A binder to the ATP-cone domain of NrdR, a transcriptional repressor from Koribacter versatilis, has to meet two kinds of surface at once. The site is a helical patch of nonpolar side chains bordered by lysines and arginines, and it runs into a loop rich in charge. The problem is to cover the nonpolar patch while leaving the charged groups either paired or in water.

Target: YMVVKKDGRRERFDRQKVLNGLMRACEKRPVSIGKLEAIVNEAETFVIDSPERERRTSEIGQLIMEHLKKYDKVAYVRFASVYLDFKDVRE

Starting design, an 88-residue minibinder: MSSEEKEEKSEEILASFLKYANKVLDVIVDAIDGDITSEEIEEIIEKAKKILKEFLKVIRSSGGFSSKTKKILEDMFEIFFELLDKFQ

Structure prediction before any mutation:
Amino acid sequence: YMVVKKDGRRERFDRQKVLNGLMRACEKRPVSIGKLEAIVNEAETFVIDSPERERRTSEIGQLIMEHLKKYDKVAYVRFASVYLDFKDVRE
Amino acid sequence: MSSEEKEEKSEEILASFLKYANKVLDVIVDAIDGDITSEEIEEIIEKAKKILKEFLKVIRSSGGFSSKTKKILEDMFEIFFELLDKFQ
Repeated sequence: YMVVKKDGRRERFDRQKVLNGLMRACEKRPVSIGKLEAIVNEAETFVIDSPERERRTSEIGQLIMEHLKKYDKVAYVRFASVYLDFKDVRE
Repeated sequence: MSSEEKEEKSEEILASFLKYANKVLDVIVDAIDGDITSEEIEEIIEKAKKILKEFLKVIRSSGGFSSKTKKILEDMFEIFFELLDKFQ
């Protein structure tokens, strides 16, 4: 199952890459590693359950932000600022 | 203004906002952790509210952002003002 970049390139979904990004956003925040792993699981399921077993990077980032917003608003804003700085995900 | 000029200007506005937003977040985290404990916090919070309100006005009037990007920015502003209000 694949992640599709804005330029059309495809790469495999990388759980550790997603988890690392979440850990950076949650630095000094009271969010357990188990909650971060649950978000990674939801993101992976989101890609797998798609009609073509692929999702755009922007879609995955939006799902992650929706989950983070429920757990920690500071972590959400930190992740969102990185997300918006990445031109690939802006339409 | 051309499409390229609109996009370049919106990128400048966004870059400025993201840089300032991260500074405000650091202050908020420090204040929550008790690392900053003074009336200075109140002045910093009031300045942050004013500057963020100006960024919000500029972003809302800009034609260089997609509706998806504006939605994310609106959510960020809502959270910022909520967090800053905790110190009022």

All structures and outcomes here are computed predictions, with no assay behind them.

The starting design engages through helices 1 and 3. Its L18, L25, I72, L73, M76, I79, F80 and L83 cover a target surface that includes V74, Y76, V77, A80, S81 and L84. At the rim, binder E11, K68, D75 and E82 form salt bridges with target R90, E91, K69 and K73, respectively. Each mutant is made from the working design, the best one so far, and compared with it.

## Mutant 1: E11L, L25E, F80Q, L83I

For E11L, L25E, F80Q and L83I together, the model expects binding to fall. Binder L11 cannot keep the salt bridge to target R90, which passes to binder E7. E25 leaves target V77 and R78 to pair with R29, while Q80 and I83 only graze target V77 and V74. Binder F65 and S66 reach target V89, but the thinner nonpolar cover probably outweighs these gains. The starting design stays.

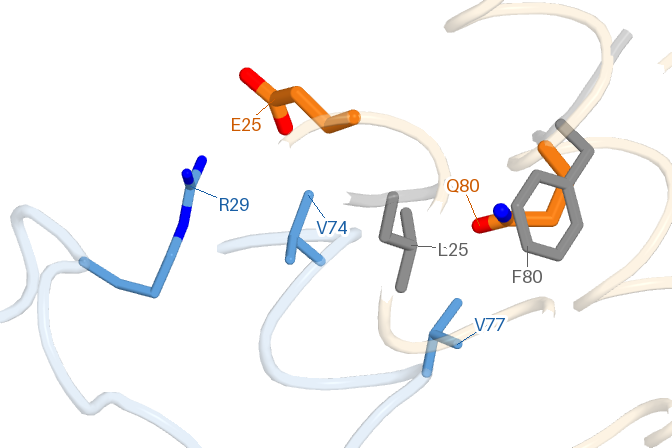
L25E and F80Q near target R29, V74 and V77, with the old binder laid onto the new pose, old side chains gray, new ones orange and target residues blue. Here and below, any dashes link polar atoms that lie close in one sampled model; the text follows the consensus of the predictions, so the two can differ.

## Mutant 2: F80P, L83F

If F80P with L83F is tested, it should come out far behind the working design. The original residues rest on target V77 and V74, but the mutant has no reliable pose from which to read contacts. Proline lacks the amide hydrogen that a helix needs, so distortion of helix 3 is a plausible cause. Neither edit is kept.

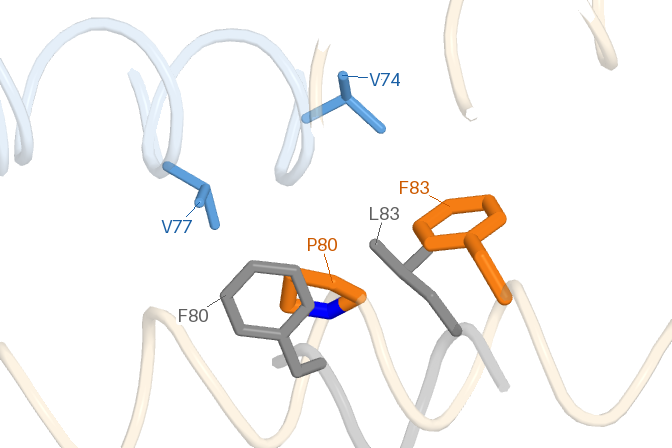
L83F and F80P with target V74 and V77.

## Mutant 3: E7Q

As a variant of the working design, E7Q is predicted to bind about equally well. Neither glutamate nor glutamine at this helix 1 position holds a steady contact with the target, so the charge appears to matter little. E7 stays.

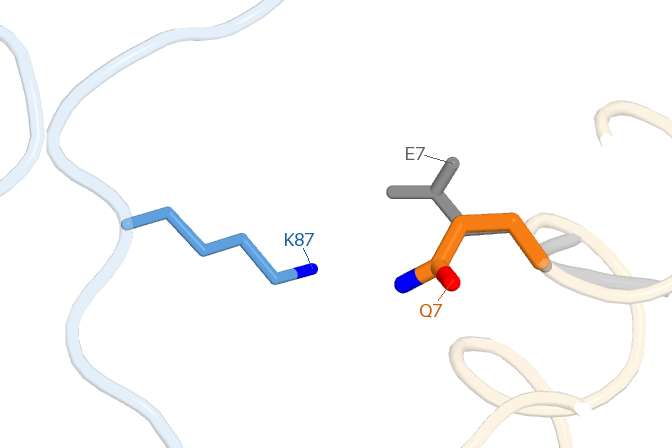
E7Q with target K87.

## Mutant 4: E7V, G63E

E7V and G63E in the binder are predicted to strengthen binding. Binder V7 packs against target R90, whose side chain offers a hydrocarbon stretch as well as a charge. E63, in a binder loop, makes no steady contact, like the glycine before it.

Binder L14 leaves target R90, and E11 gives up its salt bridge there to lie against V89. Binder F65 also settles on V89, and S66 hydrogen-bonds to it backbone to backbone. This closer fit to the target loop may explain the gain, although the edits cannot be credited separately. Both enter the working design.

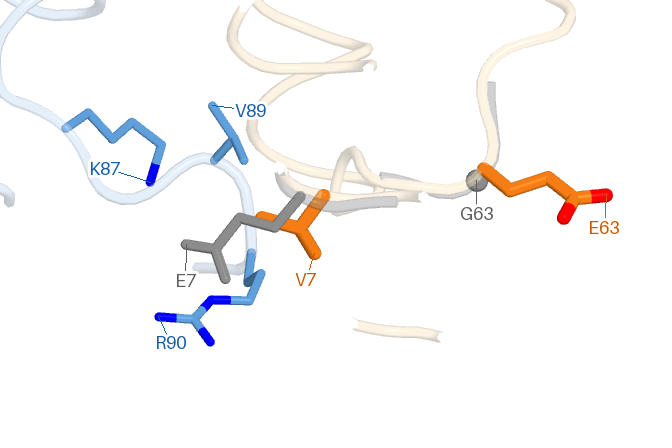
E7V and G63E with target K87, V89 and R90.

## Mutant 5: I32E, K53R, S67P, T69I

For I32E, K53R, S67P and T69I together, the model expects binding to rise. Binder I32 only brushes target R29, whereas E32 forms a salt bridge with it. In helix 3, T69 touches target V89 and hydrogen-bonds to its backbone; I69 trades that bond for broader packing across L84, K87 and V89. Binder positions 53 and 67 make no steady contact before or after, though proline is often comfortable at the start of a helix.

Binder V29 and K68 lose their packing on target K28 and E91. S66 loses a hydrogen bond to V89 but retains the one between backbones. The added packing and charge pairing plausibly outweigh these losses, and all four edits are carried forward.

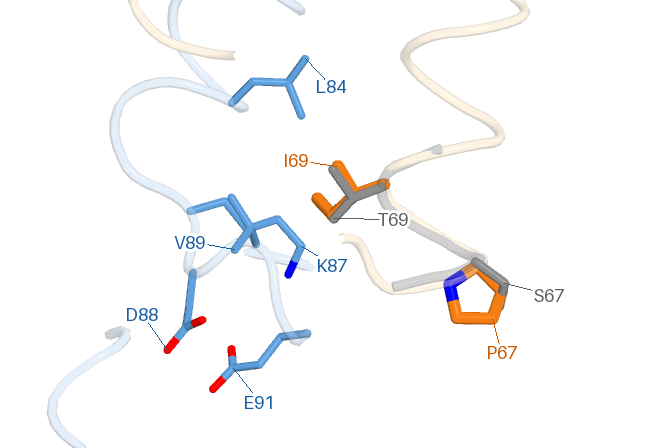
T69I and S67P with target L84, K87, D88, V89 and E91.

## Mutant 6: L14K

If L14K is tested, it should come out about level with the working design. Binder L14 packs on target L84, whereas the lysine hydrogen-bonds to the backbone of L84 and K87 and lies against V89. Binder E11 gains a hydrogen bond to the V89 backbone but approaches the like charge of target D88. Gains and costs seem to cancel, and L14 stays.

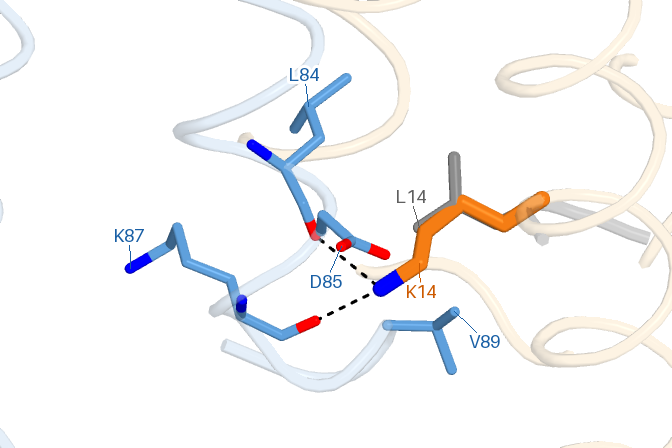
L14K with target L84, D85, K87 and V89.

## Mutant 7: K6A

The K6A variant is expected to be about as effective a binder as the working design. Position 6 of helix 1 has no steady target contact with either side chain, which fits the lack of effect. The edit is not adopted.

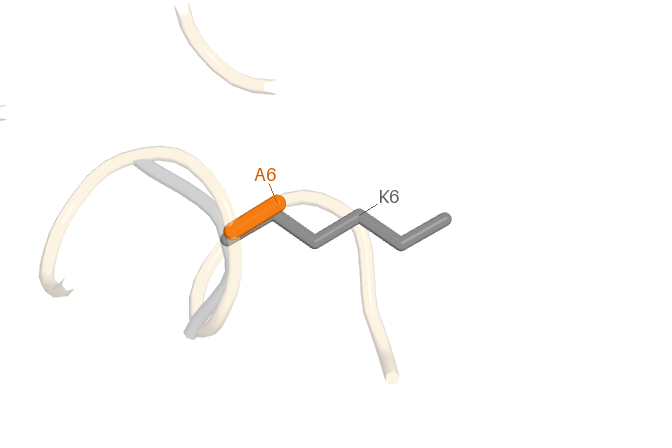
K6A, with no target residue close enough to be drawn.

## Mutant 8: L25W, F65W, S66E, E82A

L25W, F65W, S66E and E82A in the binder are predicted to weaken binding greatly. The original residues pack on target V77, R78 and V89, bond to the V89 backbone and pair with K73. The mutant yields no trustworthy pose. The bulky tryptophans may crowd the interface, and alanine cannot form a salt bridge, but no single cause can be identified. All are discarded.

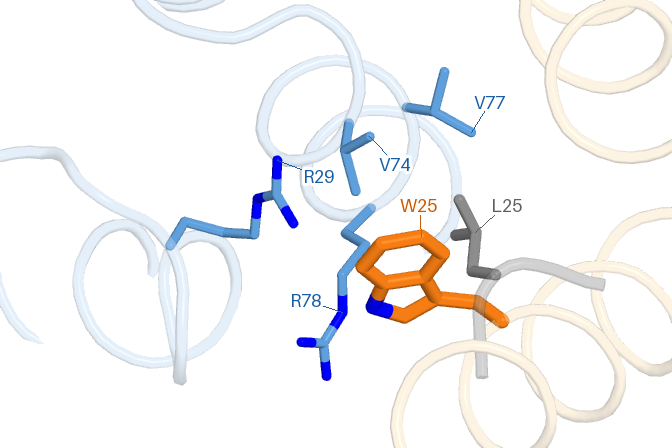
L25W with target R29, V74, V77 and R78.

## Mutant 9: F80M

For F80M, the model expects binding to rise. Methionine packs on target V77 as phenylalanine does, and nearby, binder M76 gains contact with target S81 and binder L83 with target K73. A flexible side chain may let helix 3 seat better than a rigid ring allows. It probably has to be nonpolar too, since the glutamine of mutant 1 hardly reaches V77. M80 joins the working design.

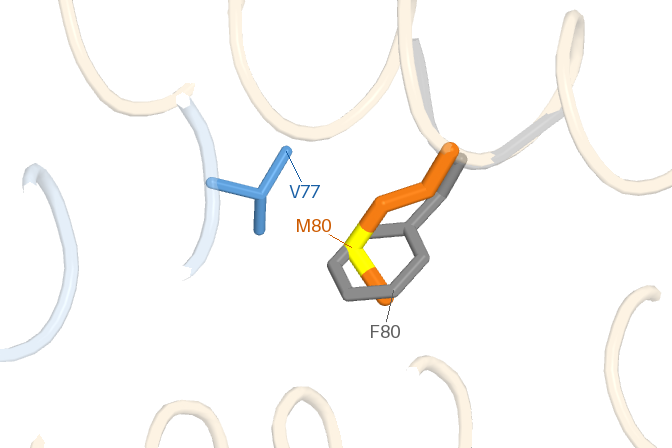
F80M with target V77.

## Mutant 10: D75S

If D75S is tested, it should finish roughly even with the working design. The salt bridge from binder D75 to target K69 gives way to serine hydrogen bonds with K69 and Y76, along with packing on Y76. A neutral polar group apparently serves as well as a charge here. D75 is retained.

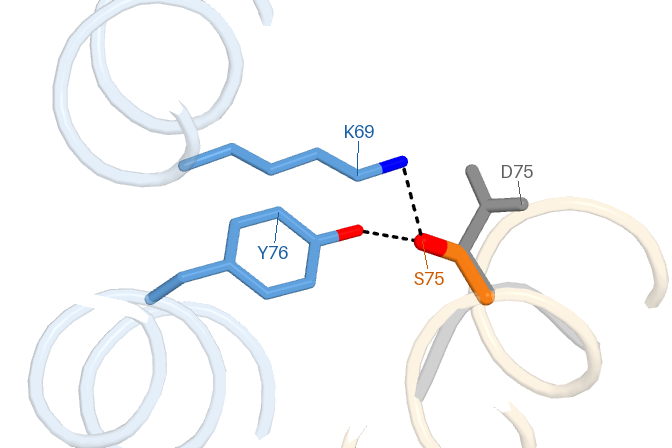
D75S with target K69 and Y76.

## Mutant 11: V7D, I69K, D75I, L83F

The variant carrying V7D, I69K, D75I and L83F is predicted to be a much weaker binder. Binder D7 loses hold of target R90 despite their opposite charges. The new lysine at binder position 69 keeps target L84 but releases K87 and V89. Binder I75 rests on target Y76 and cannot pair with the target's K69, while F83 keeps the leucine's partners.

Binder E11, F65 and S66 also let go of target V89, so detachment from the target loop is a likely cause. The working design is unchanged.

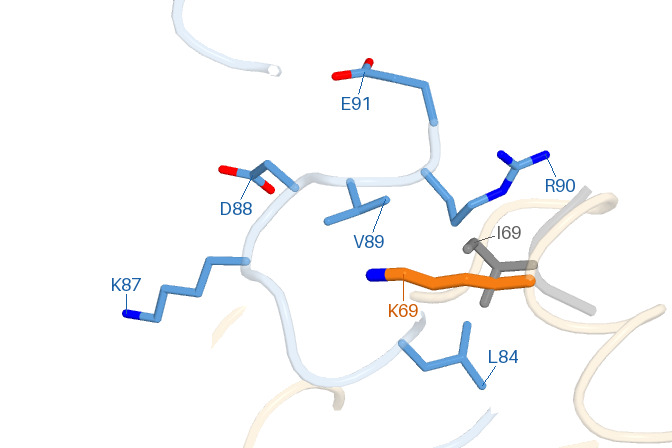
I69K with target L84, K87, D88, V89, R90 and E91.

## Mutant 12: L14F, N22T, E32F, F65Y

L14F, N22T, E32F and F65Y in the binder are expected to weaken binding sharply. Binder F14 adds target R90 to its contact with L84, and position 22 still only skims target S81. F32 forfeits the salt bridge to target R29, and Y65 no longer rests on target V89. Binder V7, E11 and S66 lose their packing or bonding to the target loop too, which probably costs more than a new bridge from binder D26 to target R78 repays. None is kept.

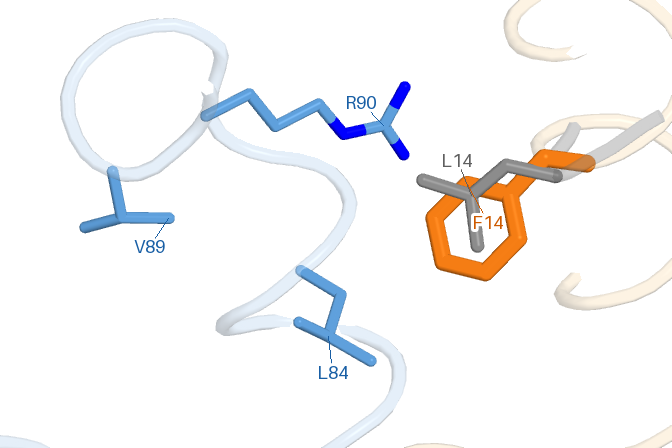
L14F with target L84, V89 and R90.

## Mutant 13: L25V, E32M

For L25V with E32M, the model expects binding to hold. Binder L25 spans target V74, V77 and R78, whereas valine reaches only V77, and M32 gives up the salt bridge to target R29. Binder L83 leaves V74, but binder V29 covers it and D26 pairs with R78. Neighbours seem to compensate, and the R29 bridge looks dispensable in this setting. L25 and E32 remain.

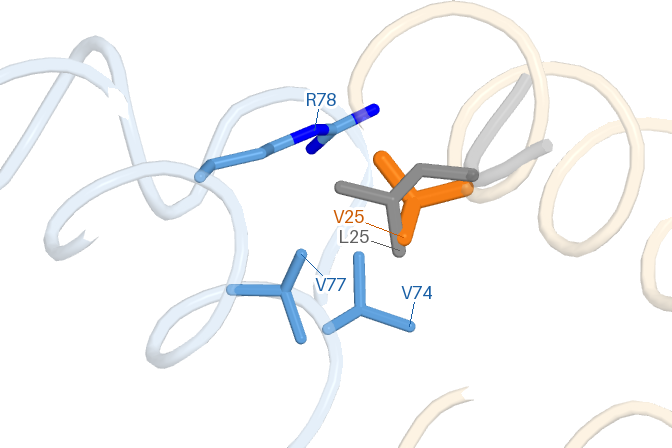
L25V with target V74, V77 and R78.

## Mutant 14: S10A

If S10A is tested, it should come out close to the working design. Binder S10 has no steady contact, and alanine merely grazes target V89, probably burying too little surface to matter. The serine stays.

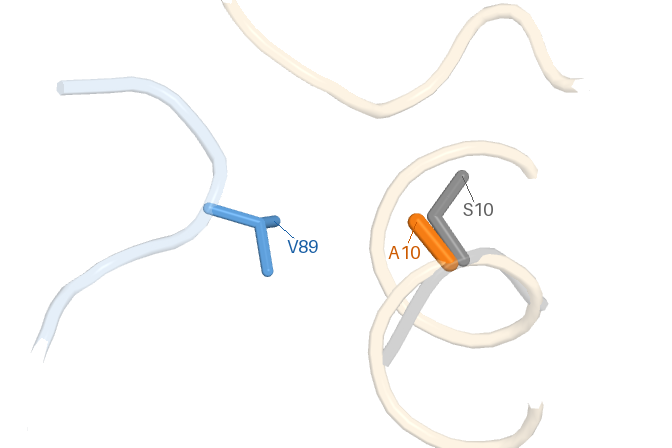
S10A with target V89.

## Mutant 15: L25W, S66V, E82L, L83I

As a variant of the working design, the combination of L25W, S66V, E82L and L83I is predicted to bind far more weakly. Binder W25 reaches the same target residues as leucine, so its bulk brings no new partner. V66 loses the backbone bond to target V89, and binder V7, E11 and F65 come off that loop. L82 loses the salt bridge to target K73, and I83 keeps only V74. Both ends of the interface appear to loosen, and the edits are dropped.

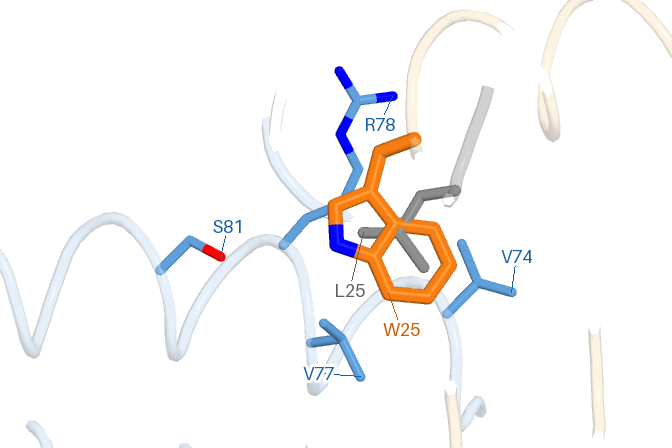
L25W with target V74, V77, R78 and S81.

## Mutant 16: V7W, S66E

V7W and S66E in the binder are predicted to weaken binding. Binder W7 packs on target E91 instead of R90. E66 only brushes R90, and its backbone bond to target V89 is gone. A side-chain edit can undo such a bond by shifting the chains, and here binder E11 and F65 leave V89 as well. New salt bridges from binder E11 and D26 to target R90 and R78 apparently do not compensate. Neither edit is adopted.

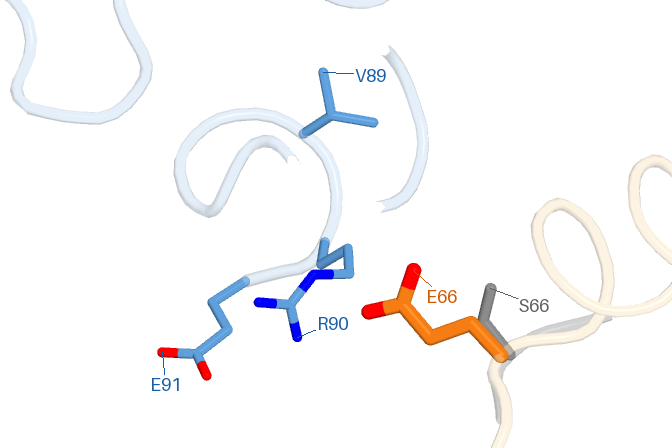
S66E with target V89, R90 and E91.

## Mutant 17: L25A, L73E

For L25A with L73E, the model expects binding to fall. Binder A25 leaves target V77 and scarcely reaches V74 and R78. E73 puts a carboxylate where leucine packs on target L84, and makes only glancing contact. Binder L14 moves from L84 to R90, while V7 and E11 come off the target loop. Lost nonpolar packing is the likely cost, and the working design stands.

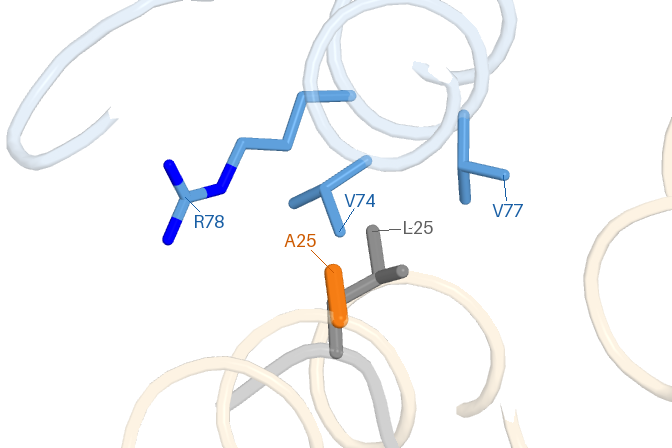
L25A with target V74, V77 and R78.

## The resulting design

The best design is mutant 9, which carries E7V, I32E, K53R, G63E, S67P, T69I and F80M. It is predicted to bind far better than the starting design, with a confidently modelled interface.

Final sequence: MSSEEKVEKSEEILASFLKYANKVLDVIVDAEDGDITSEEIEEIIEKAKKILREFLKVIRSSEGFSPKIKKILEDMFEIMFELLDKFQ

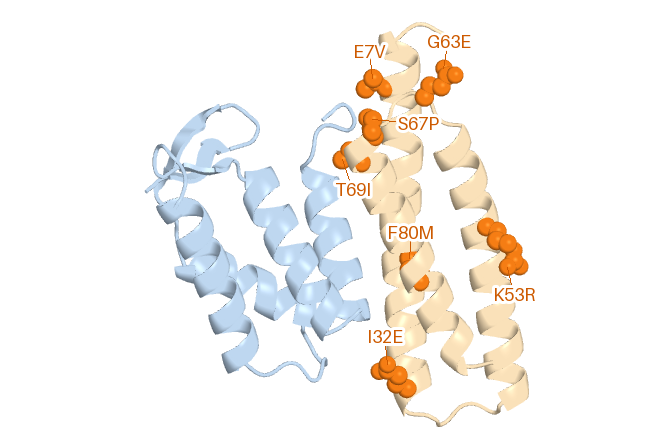
The final complex, with the target pale blue, the binder pale orange and side chains that differ from the start as orange spheres.

## What the target asks of a binder

The predictions favor nonpolar cover of the target from V74 to L84, supplied by binder L18, L25, I72, L73, M76, I79, M80 and L83. Methionine is preferred to phenylalanine at 80, the only gain traced to a single edit. Position 25 appears to suit a medium aliphatic side chain, either leucine or valine.

They also favor a close fit to the target loop around V89 and R90, with binder V7, F65 and I69 packing against it and S66 bonding to its backbone. Every mutant of the working design that loses this bond is predicted to bind more weakly, although each carries several edits.

At the rim, binder E32, D75 and E82 pair with target R29, K69 and K73. Serine serves at 75 and methionine is tolerated at 32, so these charges seem negotiable. Binder position 14 accepts leucine or lysine.

The edits to avoid, judged only in combination, are proline within helix 3 at 80, charged or polar groups at 25, 73 and 80, lysine at 69, alanine at 25, tryptophan at 7, 25 or 65, and larger side chains at 66. In these predictions, new salt bridges do not rescue a design that gives up both nonpolar packing and its hold on the target loop.